The target was a tetratricopeptide repeat protein from Actinomycetes, or possibly one domain of it.

Target sequence: MLLWPIRWRTPRAAIDLGDRLSSRGDLDGALRAFQRAMDSNDYHCRPGGAWWMANLLKRQGDRDAAQACYQRAIDSRHEAWAPRAATDLADMLIEQGHTAMACSYYQLAITYGDPANPDSIWARRAQERLDALLARPDD

The site was a mostly helical surface, with nonpolar side chains such as M101, Y105 and L108 lying among polar ones, and R77 on an adjoining loop. The binder was a nanobody, numbered here sequentially along its chain.

Starting nanobody: QVQLQESGGGLVQPGGSLRLSCAASGSVGSIILMGWYRQPPGKQREWVATINDLGYTAYADSVKGRFAISRDNAKNTVYLQMNDLKPEDTAVYYCNALEGGDMSWGQGTQVTVSS

This is the structural model for those sequences.
């Protein structure tokens, strides 16, 4: 018998719970867990929760809601989550045929690439995606 | 809706310098990204440089080390300092801005690098 309620009080634990619930197919539970992280005061988990929620909404086909959540992560100006969310939003915009807007979000992600820190993977990935997009030949 | 006005274009000799300005008006929030594109004669528009509202910058390879983008957030104005100009830099230069998922463009300013 379980007498101890499982409580996800830390924002990190809420993200971990959301991921597990999503893997089990409890999508409503996952969304509530990610929302808890997004509503927190945690500098990292607030935009991280937004990114996780955006990805889940995207998989569900709710692109308008996914874009809103990506934008929350972008608006955080978080050094890792903002460029990651901008890149993923741009990828989604490419799938929708919104190429000019996608280019702007790739460029936003690229601005997080600090020359003094060449390990910024999200800015580098955005640069690769932008380069590939601009190199496309005529049909 | 954000409106953009470029200025500072002109005719310059190779090796010379110009400074472009682009003032934004009509912003209702935060313009997260401002940047410059250019359209050389008979070619498609190409990206030049970008600056976010934290002051972080990115440049196309063809202008790295010669061009510097900067931003005055109090004036909602972006600048492009262009040094060591070359004939291949001849183009109409366009400012753009991203706010709230909306992208806005200026009317363009002509830069001609000619001997």
């Amino acid at each position: 018998m379980l007498l101890w309620p499982i409580r996800w009080r830390t924002p990190r634990a809420a993200i971990d719970l959301g991921d597990r619930l999503s893997s089990r197919g409890d999508l409503d539970g996952a969304l509530r867990a990610f929302q808890r992280a997004m509503d927190s005061n945690d500098y990292h988990c607030r935009p991280g929760g937004a990114w996780w929620m955006a990805n889940l909404l995207k998989r569900q086909g709710d692109r308008d809601a996914a874009q809103a959540c990506y934008q929350r992560a972008i608006d955080s100006r978080h050094e890792a989550w903002a460029p990651r969310a901008a890149t993923d939003l741009a990828d989604m915009l490419i799938e929708q045929g919104h190429t000019a807007m996608a280019c702007s979000y790739y460029q936003l992600a690229i601005t997080y690439g600090d020359p003094a820190n060449p390990d910024s993977i999200w800015a580098r990935r955005a640069q690769e995606r932008l380069d590939a997009l601009l190199a496309r030949p005529d049909d | 809706q954000v409106q953009l006005q470029e200025s500072g274009g002109g005719l310059v000799q190779p090796g010379g310098s110009l400074r472009l300005s682009c003032a934004a008006s009509g912003s209702v929030g935060s313009i997260i990204l401002m940047g410059w594109y250019r359209q050389p004669p008979g070619k498609q528009r190409e990206w030049v440089a970008t600056i976010n509202d934290l002051g972080y910058t990115a440049y196309a390879d063809s202008v790295k080390g010669r061009f510097a983008i900067s931003r005055d957030n109090a004036k909602n104005t972006v600048y492009l300092q262009m040094n060591d100009l070359k004939p291949e830099d001849t183009a109409v230069y366009y400012c753009n801005a991203l706010e709230g998922g909306d992208m806005s463009w200026g009317q363009g300013t002509q830069v001609t690098v000619s001997s």

Every structure and binding effect below was computed, and none was measured. Each mutant was built on, and compared with, the best design so far, called the reference.

## Mutant 1: N52S/D102R

Binder N52, in CDR2, hydrogen-bonded to and packed against target T111, while D102, in CDR3, only grazed target M101. The pair of changes was predicted to be strongly deleterious and was dropped. No reliable binding arrangement emerged, so the new contacts could not be read. Serine may have been too short to replace asparagine, but the two changes could not be separated.

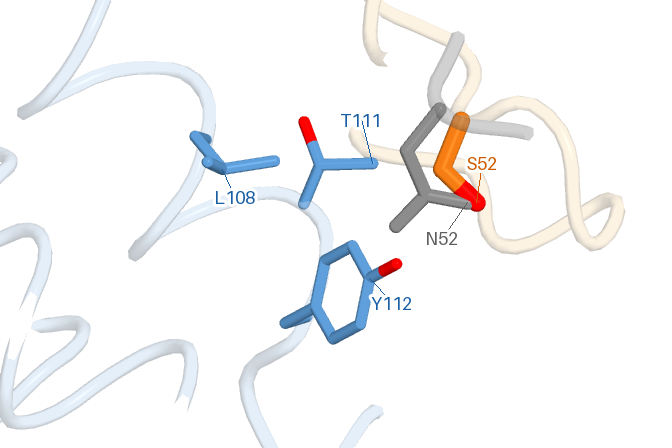
N52S near target L108, T111 and Y112, with the old side chain in gray, the new one in orange and target residues in blue. Only one of the repeated predictions is pictured each time, with dashes for its possible hydrogen bonds; some don't hold up in repeat predictions, and the text doesn't count them.

## Mutant 2: M103L

In CDR3, binder M103 rested on target A100 and M101. The calculation favored leucine, and this mutant became the reference. L103 kept both contacts and added target S104, while framework Q44 gained packing against target D138. A branched, less flexible hydrophobic side chain probably suited this largely nonpolar patch.

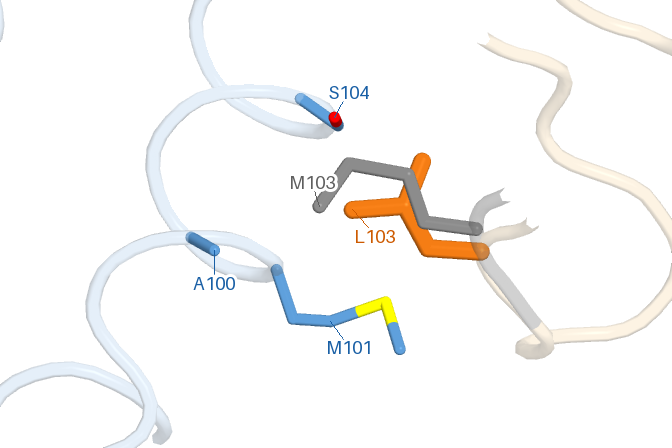
M103L with target A100, M101 and S104.

## Mutant 3: D53P

Binder D53, in CDR2, formed a salt bridge with target R77. Proline was predicted to be highly damaging, and aspartate stayed. P53 scarcely reached R77, which also lost its contacts with binder S30 and I32. Binder Q44 left target D138, although L98 gained target S104. Removing the charge partner of R77 was the likely cost, perhaps compounded by proline's constraint on the loop.

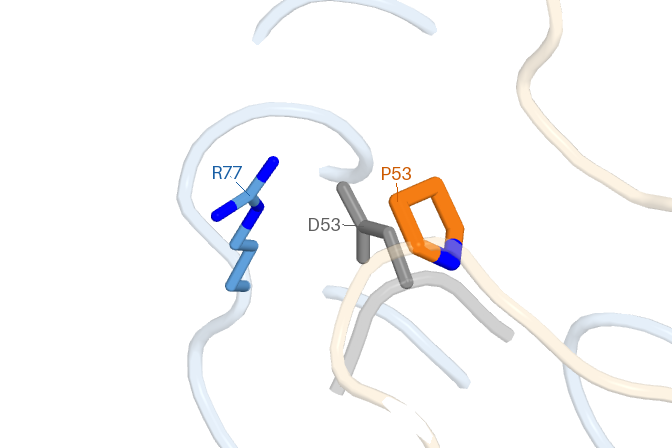
D53P with target R77.

## Mutant 4: G100P

Binder G100, in CDR3, made only marginal contact with target Q71. The change was predicted to be beneficial and was carried forward. P100 packed on Q71, the backbone of binder G101 hydrogen-bonded to target Y105, and binder L98 reached target S104. Meanwhile, CDR1 lost contacts: S30 with target R77, and I32 with R77 and L108. Proline may have stiffened CDR3 in a shape that fitted the helices, outweighing those losses.

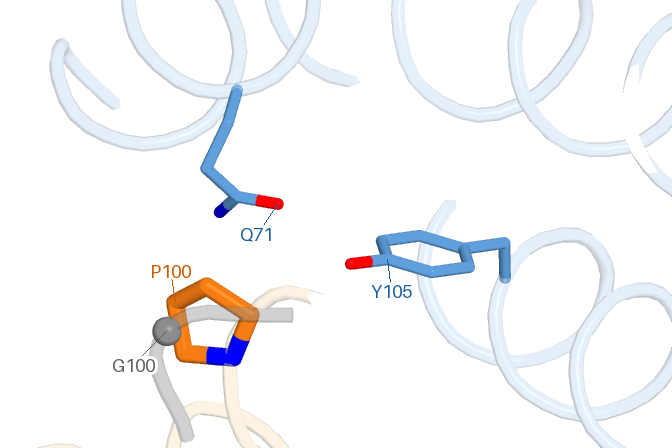
G100P with target Q71 and Y105.

## Mutant 5: I32R/Y56G

Binder I32, in CDR1, now lay only loosely against target Q71, D75, Y105 and L108. Y56, in CDR2, packed on target T111 and Y112. Together the changes were predicted to be advantageous, and both entered the reference.

R32 formed a salt bridge with target D75 and packed on L108, despite lying near the like charge of R77. G56 hardly contacted T111, and binder A58 lost its packing there. However, binder N52 gained a hydrogen bond to the T111 backbone and packing on Y112, and binder D53 hydrogen-bonded to Y112. The new charge pair could have helped, as could the room freed for CDR2 by removing the ring; this mutant did not distinguish them.

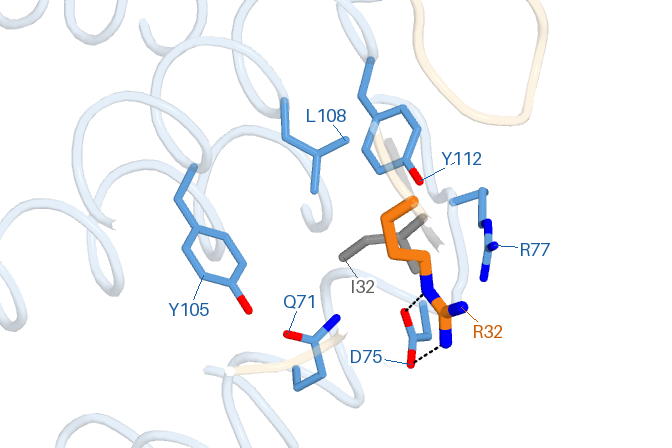
I32R with target Q71, D75, R77, Y105, L108 and Y112.

## Mutant 6: N52I

Binder N52 now hydrogen-bonded to both the side chain and the backbone of target T111, and packed on T111 and Y112. Isoleucine was strongly disfavored by the calculation and was discarded. It packed on target L108, T111 and Y112 but made no hydrogen bonds, and framework Y37 lost its bond to target Q107. Extra hydrophobic contact apparently could not replace the amide, whose reach and polarity might also have been missed in mutant 1.

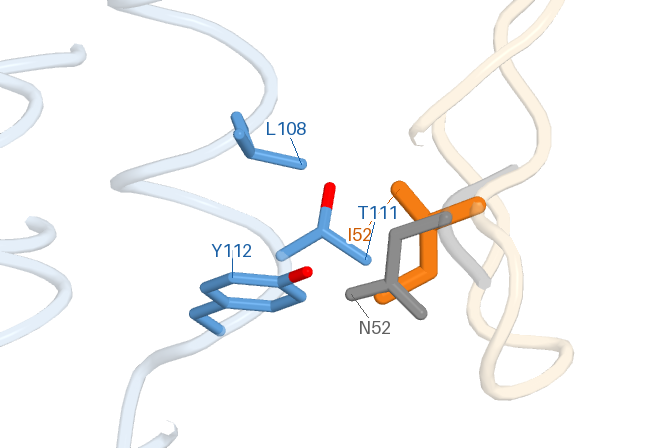
N52I with target L108, T111 and Y112.

## Mutant 7: D102E

Binder D102 sat at the fringe of target M101. Lengthening it to glutamate was predicted to be neutral, leaving the reference unchanged. E102 was just as peripheral, so the longer acid seemed to find no partner.

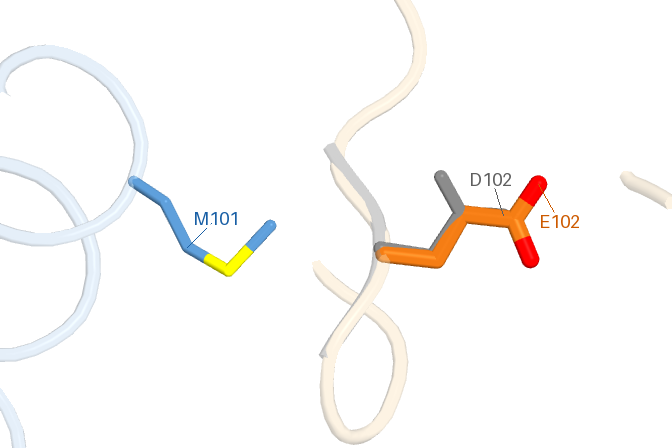
D102E with target M101.

## Mutant 8: P100R/D102Q

Binder P100 packed against target Q71, and D102 lightly brushed target M101. The prediction for this double mutant was severely deleterious, and neither change was kept. R100 formed a salt bridge with target D75, but the Q71 packing disappeared, as did that of binder L98 on target S104. Q102 remained peripheral. Loss of proline's shape was a plausible cause, and D75 already had a partner in binder R32, but neither change was tested alone.

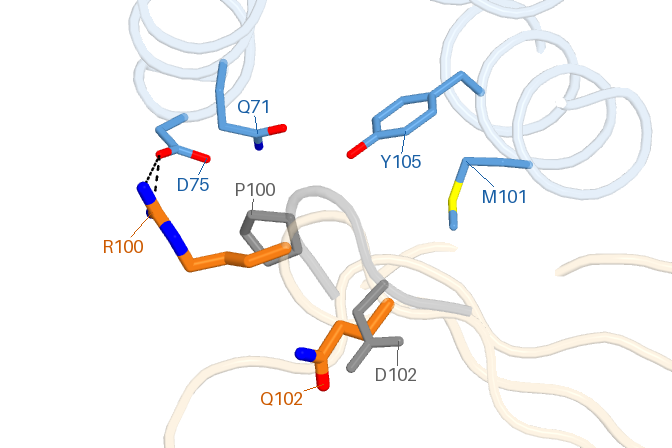
P100R/D102Q with target Q71, D75, M101 and Y105.

## Mutant 9: D102A

This change removed the carboxylate from binder D102, which had little contact with target M101. Alanine was predicted to be tolerated, with no gain, and was not adopted. It too only skimmed M101, suggesting that the negative charge contributed little.

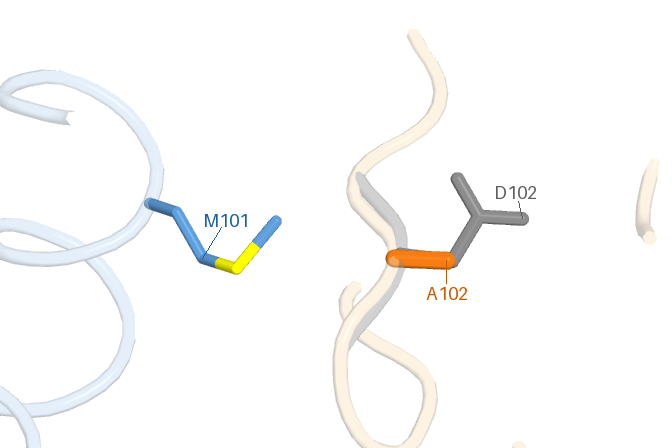
D102A with target M101.

## Mutant 10: R32L

Binder R32 paired with target D75 and lay against L108, close to R77. The calculation disfavored leucine, so arginine was retained. L32 preserved the L108 packing and removed the like-charge proximity, but gave up the salt bridge. Attraction to D75 therefore appeared to outweigh any repulsion from R77, supporting a role for arginine in mutant 5.

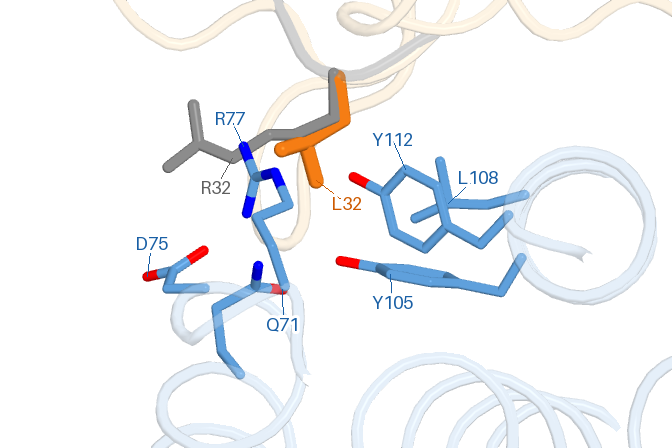
R32L with target Q71, D75, R77, Y105, L108 and Y112.

## Mutant 11: D102N

Binder D102, on the margin of target M101, was exchanged for its uncharged amide. The predicted effect was neutral, and the reference stood. N102 made the same faint contact. Like glutamate and alanine, it pointed to a permissive position, which indirectly implicated the other changes in mutants 1 and 8.

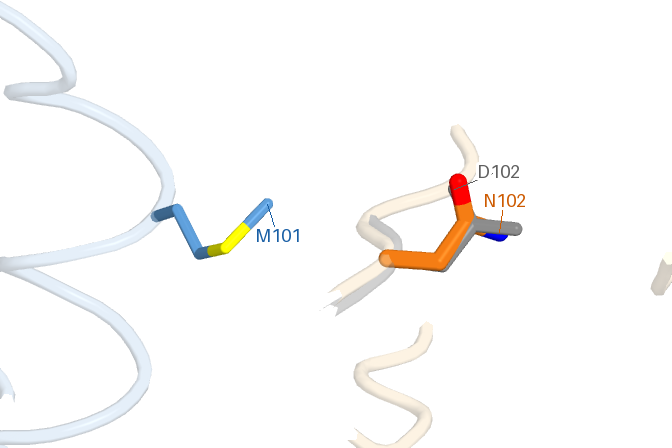
D102N with target M101.

## Mutant 12: L33V

Binder L33, in CDR1, packed across target S104, Q107 and L108. Valine was predicted to be damaging and was set aside. V33 kept only L108, and framework W47 lost its packing on target L130 and L134. The shorter side chain probably underfilled this stretch of helix and altered how the framework sat.

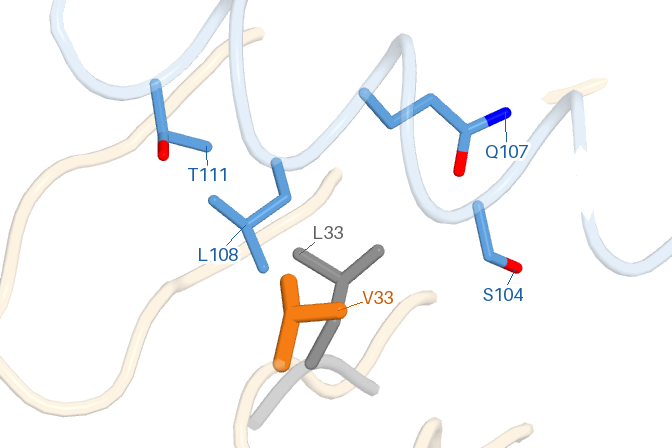
L33V with target S104, Q107, L108 and T111.

## Mutant 13: L103K

Binder L103 covered target A100 and M101. Lysine was heavily disfavored by the calculation, and leucine remained. The nanobody shifted, with K103 forming a salt bridge to target D64, hydrogen-bonding to Q67 and packing on L93, H98 and M101. Binder L33 and Y37 found new packing, but Y37 and T50 lost their hydrogen bonds to target Q107, and binder R32 came off target L108. The charge seemed to reach polar partners at the expense of the wider interface.

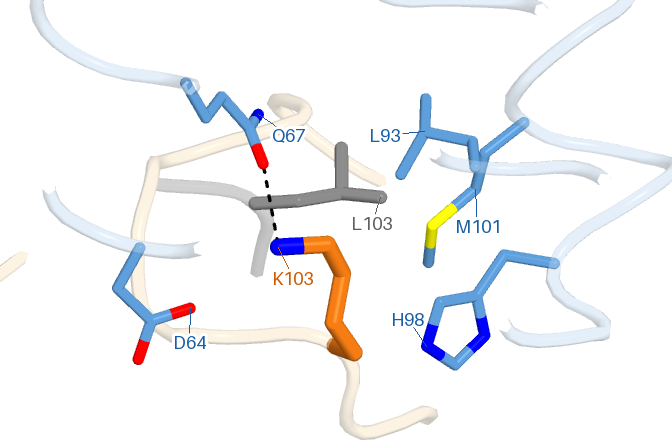
L103K with target D64, Q67, L93, H98 and M101, the reference binder being superimposed on the mutant's pose.

## Mutant 14: T57I/D102N

Binder T57, in CDR2, had only glancing contact with target T111, as did D102 with target M101. The combination was predicted to be neutral and was not taken forward. Neither new side chain engaged more closely. Since D102N alone had made no difference, T57I probably mattered little too.

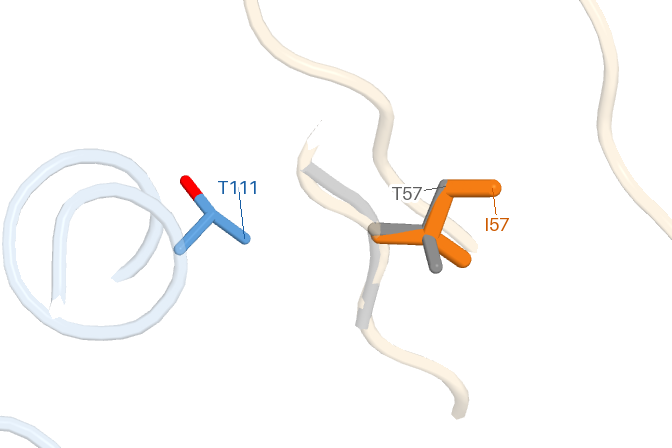
T57I with target T111.

## Mutant 15: G101R

Binder G101, in CDR3, hydrogen-bonded through its backbone to target Y105. Arginine was predicted to be tolerated but no better, so glycine stayed. R101 formed a salt bridge and a hydrogen bond with target D64, the latter to its backbone, and packed on Q67. The backbone of binder P100 took over bonding to Y105 and also bonded to Q67. These added contacts did not explain the lack of benefit.

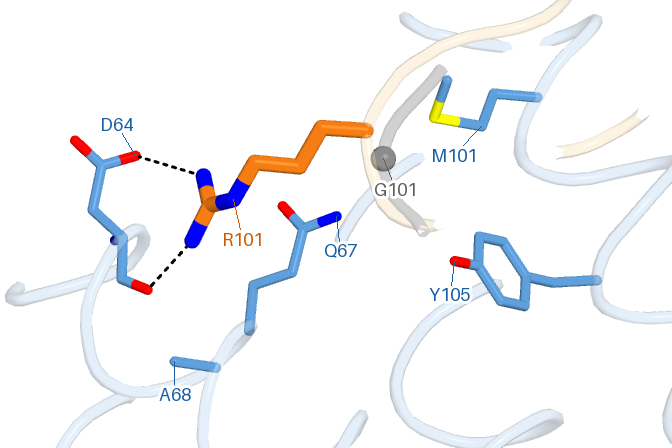
G101R with target D64, Q67, A68, M101 and Y105.

## The final design

The best design was mutant 5, carrying I32R/Y56G/G100P/M103L. The calculation favored it strongly over the starting nanobody and modelled its interface with confidence.

Final nanobody: QVQLQESGGGLVQPGGSLRLSCAASGSVGSIRLMGWYRQPPGKQREWVATINDLGGTAYADSVKGRFAISRDNAKNTVYLQMNDLKPEDTAVYYCNALEPGDLSWGQGTQVTVSS

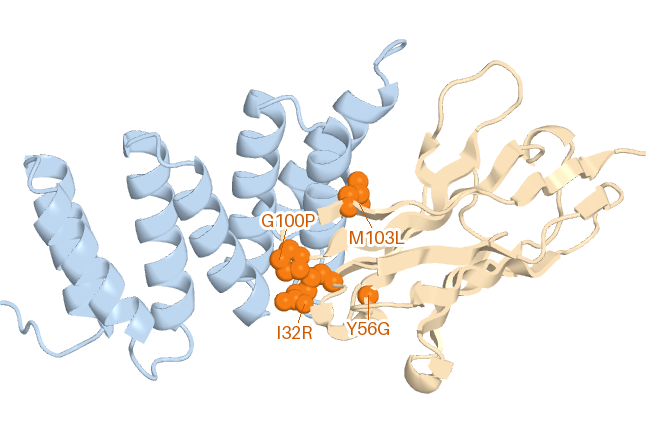
The final complex, with the target in pale blue, the binder in pale orange and side chains that differ from the start as orange spheres.

## What this target wants

The predictions favored complementary charges at one end of the site: arginine at binder position 32 for target D75, and aspartate at 53 for target R77. Binder position 52 was best served by asparagine, hydrogen-bonding to target T111. Leucine was preferred at binder 33, spanning target S104, Q107 and L108, and at 103, over target A100 and M101. Proline suited binder 100, against target Q71. Framework Y37 and CDR2 T50 bonded to target Q107, while binder W47 and L98 added packing, though none of these was varied.

Binder positions 57, 101 and 102 accepted some substitutions without predicted gain, and glycine at 56 was favored only as part of a pair. The calculations argued against isoleucine at 52, proline at 53, shortening L33, and removing the charge at 32 or adding one at 103. A new salt bridge was not enough in itself: those at 100 and 103 came with lost contacts elsewhere and much poorer predicted binding.